Mutating a minibinder against an SRPBCC family protein

The target is an SRPBCC family protein from Actinomycetota.

Target sequence: MNLSKFAVTIEINSNIEKVWQELTNWEAQSKWMLLTKVWSHRTTNHLGTKIFAFTGVAPQNFPITKRNAFPRLGILDEMEITEWLPPTFCKVVHTGKVIKGMGTFELVKISDQKIRFNWYEEIEAPTLVLALIRPGILLSVRFSLWRFARSVA

Starting binder sequence: SDLFFSEKEVKLGKKLLKKMIKYIKKNADALKSGDSKKRIAIIYVIVSAAFLAIALKEVAKLQ

The two are predicted to dock like this:
């Protein structure tokens, strides 16, 4: 197993506080991230917040939980916030059985109504499978982040 | 908003999707494998292909 790095950068025509508020509304990711349902168990100071994301095929009317995501056709990503620096930076660790590694969300203010969003992941996975899917994942994530950018602009 | 995918990127995405589908057809038995690494690998490819296919379909509607 080797670490694979995924990095996508987009620019968003909005203010950093609005983007941060919408980005860290974890359940709202289901609206703009393709094939993904998100839920969370929040802490009062954000550190240690648990975030769960299921990407895959599931009945639309069936709530996805940690217990019922297996054996659905999909991947459950379990995350915990380990760094929280609003409104610019958040780090998670991937603590699940399938996805392990880390991820960061970084917002850089370009101007009052223009920010840069740096999405970054380091994921442990078999090297051969990653080589096959990596370009497709990057294109798909870039499209999903573009949908987010439109929703907050 | 800007066009987010060029014509070249759409063509690349379609080519990648075909490669993923070919892999899935060749390796579908991995879904039943006792080896969890093989099961996870094929599930990764299936989910990635679905994700890419939907992204390409949505991009085609916008562009």

The structures and effects on binding described here come from a prediction model, so they are presumably sensible guesses, but none has been measured.

The first variant changes E to L at position 58, in the binder's second helix, and ranks lower than the starting design. The glutamate rests against the target's F143. Leucine might seem a natural partner for an aromatic ring, but the model cannot place this variant reliably, so there are no new contacts to explain the drop. The starting design remains the baseline.

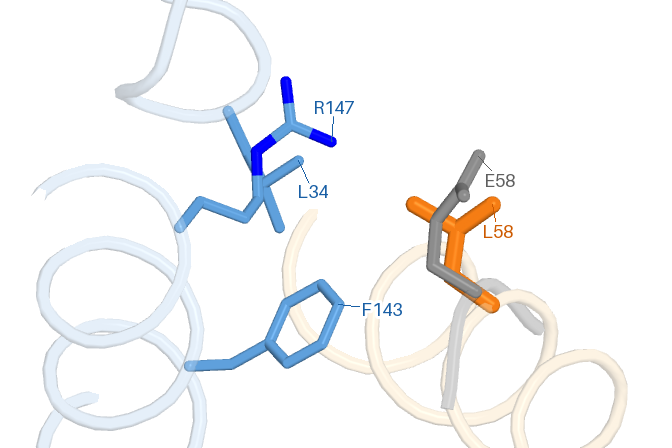
E to L at position 58, with the old side chain in gray, the new one in orange and target residues L34, F143 and R147 in blue. Throughout, dashed lines are the polar contacts of just the one model drawn; the text counts only contacts that most of the models share.

Changing S to V at position 48, in the same helix, is predicted to make binding far tighter. The serine lies against target I133, whereas the valine sits over target G136. Glycine has no side chain and leaves a hollow on a helix surface, which a branched, nonpolar residue plausibly fills better than serine does. Nearby contacts shift too: binder Y23 and A41 pick up target V129, while binder I46 loses target L73. This variant becomes the baseline.

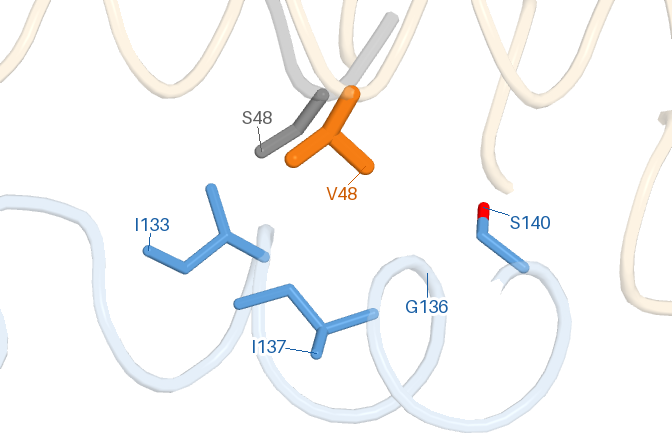
S to V at position 48, with target residues I133, G136, I137 and S140.

One helical turn along, L to M at position 52 ranks about the same as the baseline. The leucine touches target L139, and the more flexible methionine settles against G136 instead. Either seems able to cover this stretch of target helix, and the baseline keeps its leucine.

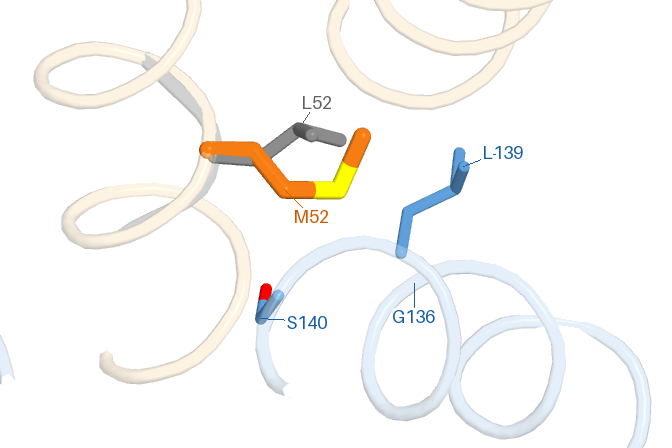
L to M at position 52, beside target residues G136, L139 and S140.

The mutation Y to M at position 44 is predicted to be harmless, though no help. Methionine meets the same target residues as tyrosine, namely I75, P126 and I133. This nonpolar patch appears to need neither an aromatic ring nor a hydroxyl group. The mutation is not carried forward.

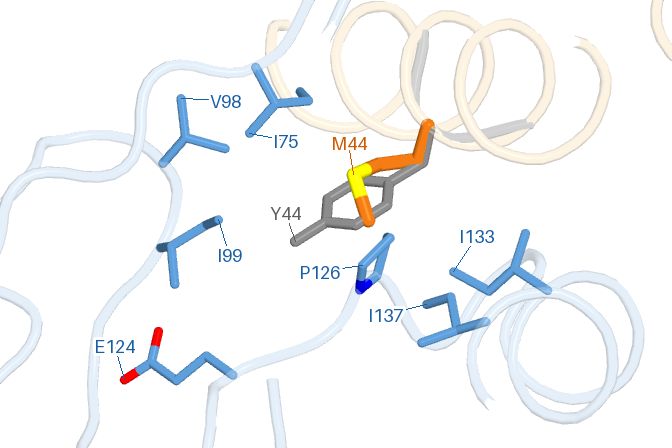
Y to M at position 44, among target residues including I75, P126 and I133.

In the loop at the binder's N-terminus, L to V at position 3 leaves predicted binding essentially unchanged. The leucine reaches target W146, while the shorter valine makes no consistent contact with the target. That contact probably contributes little. L3 stays in the binder.

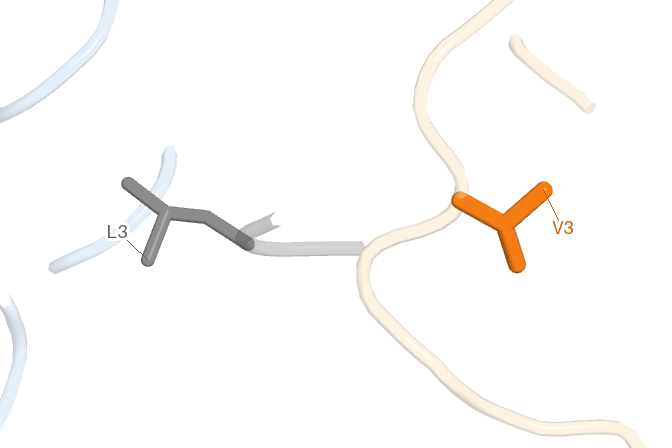
L to V at position 3, with the old binder overlaid on the new pose and no target residue near enough to draw.

A variant with V to T at position 48 ranks level with the baseline. Threonine keeps valine's contact with target G136 and also touches I137. It has a hydroxyl like serine but a branched shape like valine, which suggests that the earlier gain here owes more to shape than to the removal of a polar group. Valine is retained.

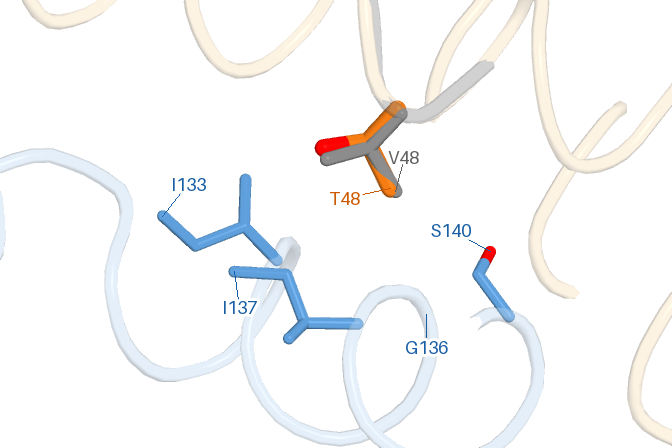
V to T at position 48, with target residues I133, G136, I137 and S140.

With L to S at position 52, the design is expected to be a weaker binder. Leucine leans on target L139, but serine only grazes G136 and S140, and binder E9 also loses its contact with target L139. Since methionine is tolerated here, the position seems to need a sizeable nonpolar side chain to bridge the gap between the helices. The mutation is dropped.

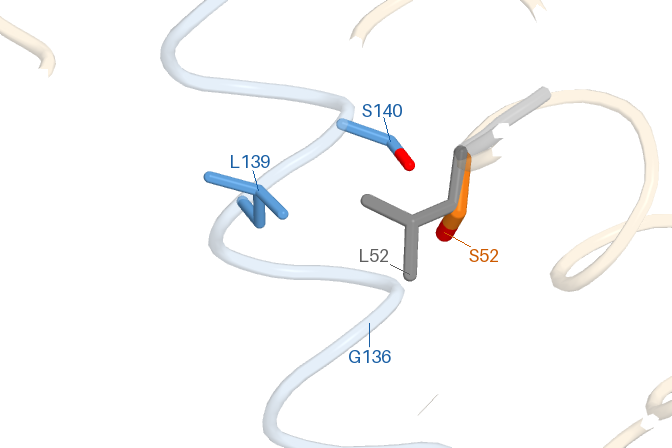
L to S at position 52, facing target residues G136, L139 and S140.

In the binder's first helix, L to V at position 16 makes little difference to the ranking. Both side chains touch the ring of target P135, so the smaller one is apparently enough for this nonpolar contact. The baseline is unchanged.

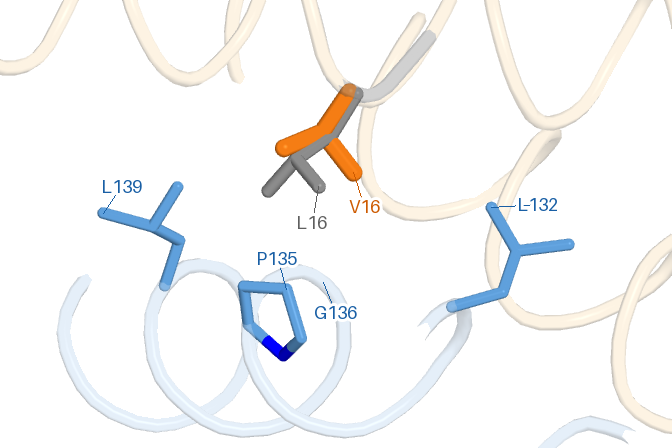
L to V at position 16, with target residues L132, P135, G136 and L139.

Changing I to W at position 54 gives a variant predicted to bind far worse. The isoleucine, on the binder's second helix, nestles against L34 and L35 in a target loop. With tryptophan, the model finds no trustworthy arrangement of the complex. The large, rigid ring may not fit beside that loop, but without a reliable structure this is only a guess. Isoleucine stays.

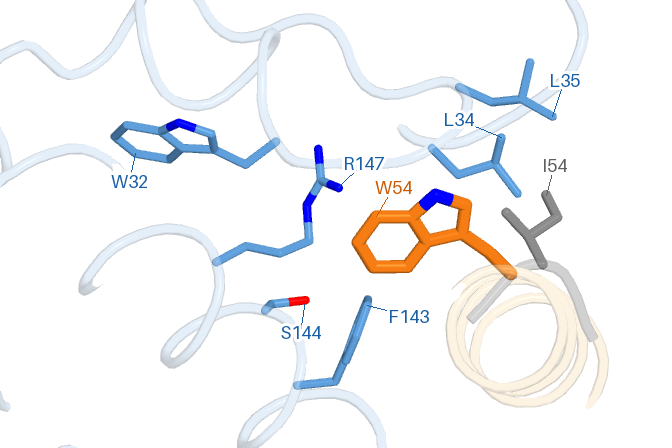
I to W at position 54, with target residues including W32, L34, L35 and F143.

The mutation F to Q at position 51 is predicted to be helpful. Phenylalanine sits against target M33, L34 and S140. Glutamine lies along L34, L35 and S140 and adds a hydrogen bond to the backbone of L34. Loops often expose backbone groups that an amide can pair with and a phenyl ring cannot, which is a likely reason for the gain. It comes even though binder E58 loses a salt bridge to target R147 and binder V47 leaves target G74. The new baseline carries both V48 and Q51.

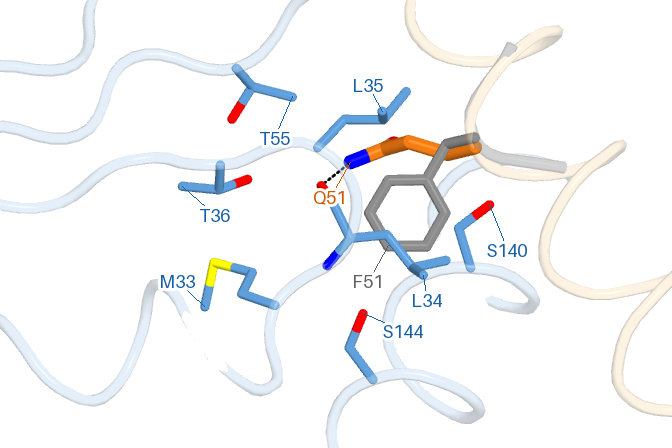
F to Q at position 51, with target residues including M33, L34, L35 and S140.

Back in the binder's N-terminal loop, F to L at position 5 is predicted to bind about as well as the baseline. Phenylalanine spans target L139, R142 and F143, while leucine touches only L139. Elsewhere, binder V45 gains a contact with target I133. The ring's wider reach does not seem essential, but the mutation offers no advantage and is not kept.

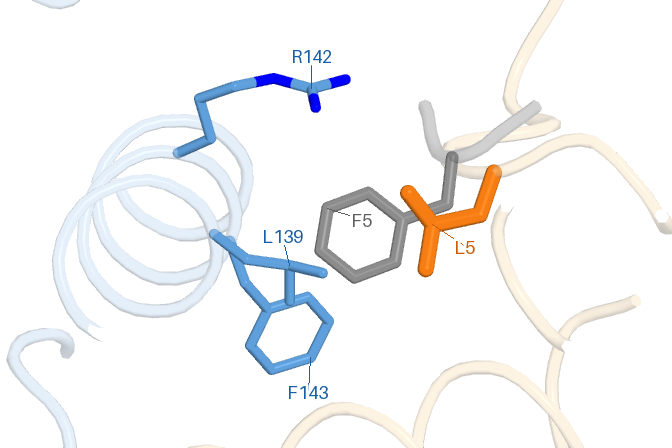
F to L at position 5, near target residues L139, R142 and F143.

A variant with A to R at position 55 ranks far lower. The alanine tucks against target F143. Arginine keeps that contact, reaches L34 and forms a hydrogen bond with S144, but it also brings its positive charge close to target R147. Farther along the helix, binder V59 and L62 lose their contacts with target F143 and W146, respectively. Repulsion and crowding probably outweigh the gains, which include a restored salt bridge from binder E58 to target R147. The baseline keeps alanine.

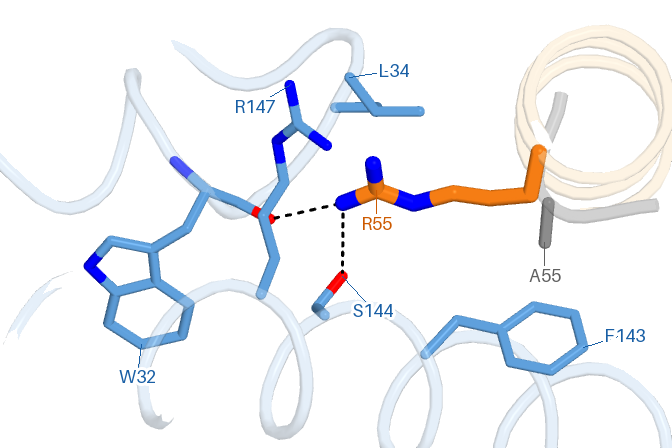
A to R at position 55, with target residues including L34, F143, S144 and R147.

In the first helix, E to Q at position 9 is predicted to be neutral. Glutamine preserves the contact with target L139 but, having no charge, gives up the salt bridge to R142. Salt bridges near water often add little, because each charge is already well solvated on its own, and that may be the case here. Glutamate remains.

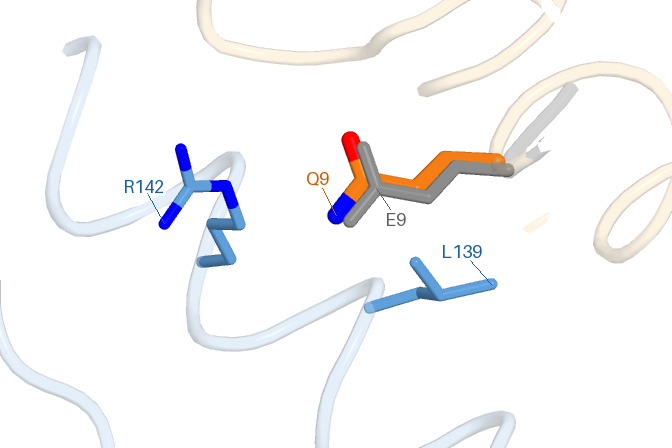
E to Q at position 9, beside target residues L139 and R142.

Near the binder's C-terminus, L to F at position 62 ranks much like the baseline. Leucine rests on target W146, whereas phenylalanine only brushes it. Two neighboring aromatic rings need suitable geometry to pack well, and these do not appear to find it. The mutation is set aside.

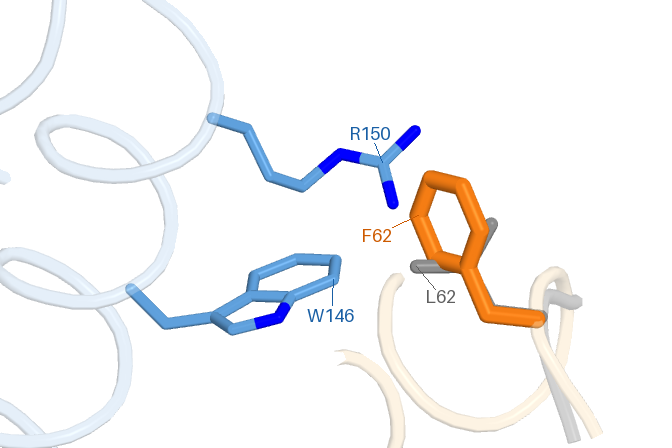
L to F at position 62, with target residues W146 and R150.

With A to Q at position 50, the design is expected to be neither a stronger nor a weaker binder. Alanine hardly reaches target L35, and the longer glutamine makes fuller contact with it. The extra packing may be too small to matter, or may be offset by the cost of holding a flexible side chain still. Alanine is kept.

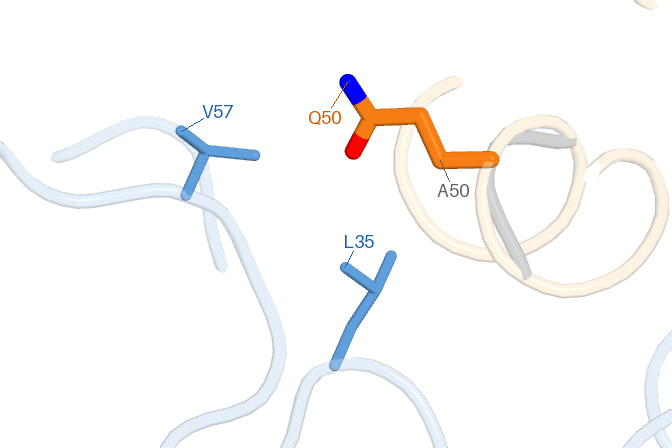
A to Q at position 50, next to target residues L35 and V57.

Changing F to P at position 4 yields a variant predicted to bind more tightly. Both residues lie against target F143 and W146, and the hydrogen bond from the binder's backbone at this position to target R142 disappears with proline. The contacts therefore do not explain the gain. One possibility is that proline stiffens the loop while still presenting a nonpolar face to the aromatic rings. P4 joins V48 and Q51 in the baseline.

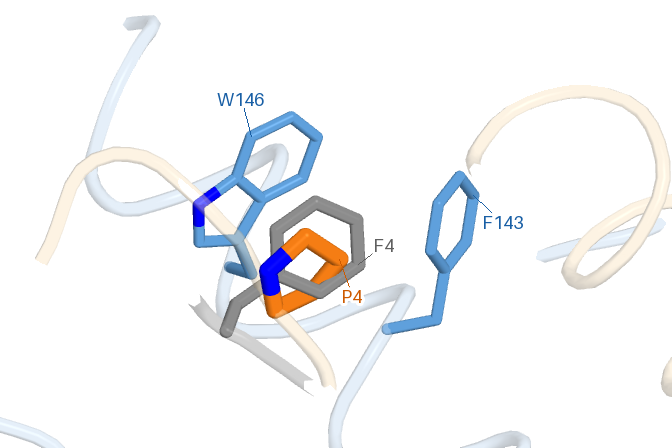
F to P at position 4, with target residues F143 and W146.

On this updated baseline, Y to M at position 44 again ranks about the same. Methionine holds on to target I75 and P126, although this time it loses I133. Binder L12 and A41 also lose contacts, with target L139 and L128 respectively. A similar outcome in two backgrounds supports the idea that a long nonpolar side chain can stand in for the ring. Tyrosine stays.

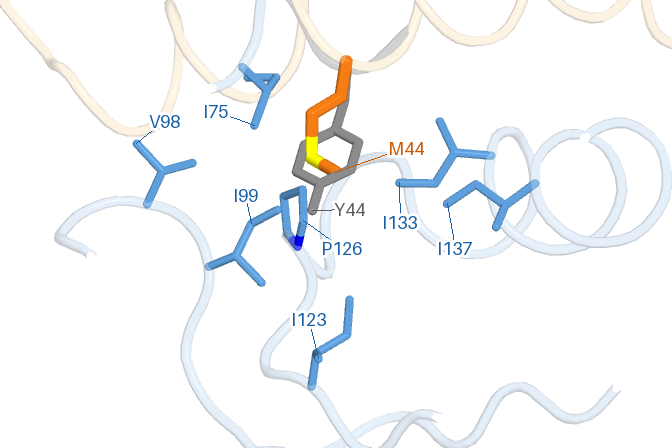
Y to M at position 44, with target residues including I75, I123, P126 and I133.

The mutation Y to V at position 23, in the first helix, is predicted to have no clear effect on binding. Tyrosine covers target V129 and L132. Valine reaches only L132, which binder K19 now touches as well, perhaps making up for the smaller side chain. The mutation is not adopted.

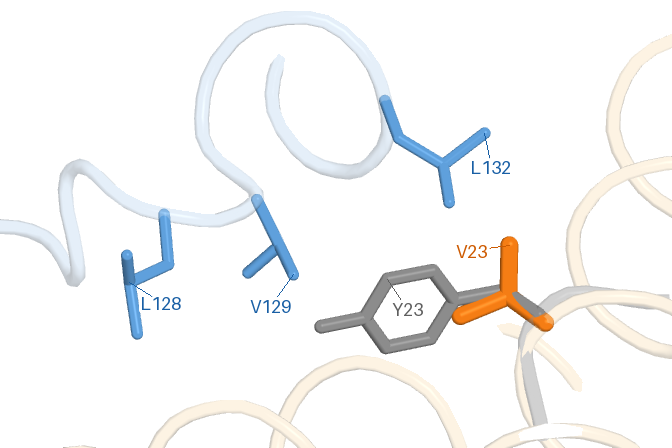
Y to V at position 23, near target residues L128, V129 and L132.

The best design overall combines F to P at position 4, S to V at position 48 and F to Q at position 51. It ranks far higher than the starting design, and its interface is predicted with confidence.

Final binder sequence: SDLPFSEKEVKLGKKLLKKMIKYIKKNADALKSGDSKKRIAIIYVIVVAAQLAIALKEVAKLQ

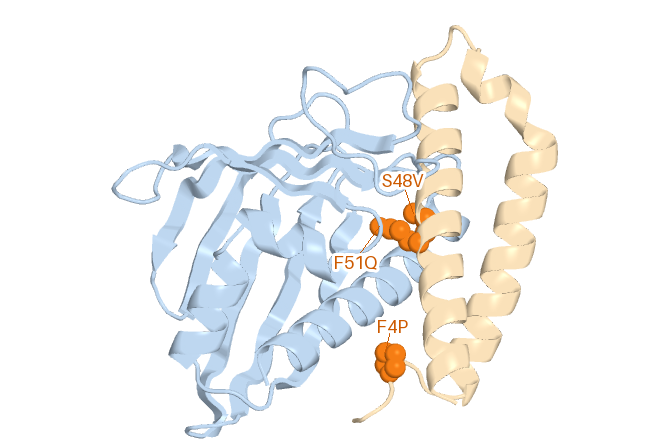
The whole final complex, with the target in pale blue, the binder in pale orange and the side chains that differ from the start as orange spheres.

The predictions favor a binder that lays a mostly nonpolar helix along the target's helical surface from L132 to W146 and against the neighboring loops. The binder's second helix carries most of this interface. Position 48 does best with a compact, branched side chain over target G136, either valine or threonine. Position 52 suits leucine or methionine. At position 51, glutamine is preferred to phenylalanine, probably because it can hydrogen bond to the backbone of target L34. Farther along, the favored design keeps isoleucine at 54 against target L34 and L35, with a small alanine at 55 and glutamate at 58 against target F143.

Around that core, the predictions favor proline at binder position 4, against target F143 and W146, and accept tyrosine or methionine at 44, against target I75 and P126. Binder positions 3, 5, 9, 16, 23, 50 and 62 each tolerate the one substitution tried, though those mutations are not tested together.

The changes the predictions disfavor most are a bulky tryptophan at binder position 54 and a long, positively charged arginine at 55, close to target R147. They also argue against a small, polar serine at 48 or 52 and, for reasons the contacts leave open, against leucine at 58.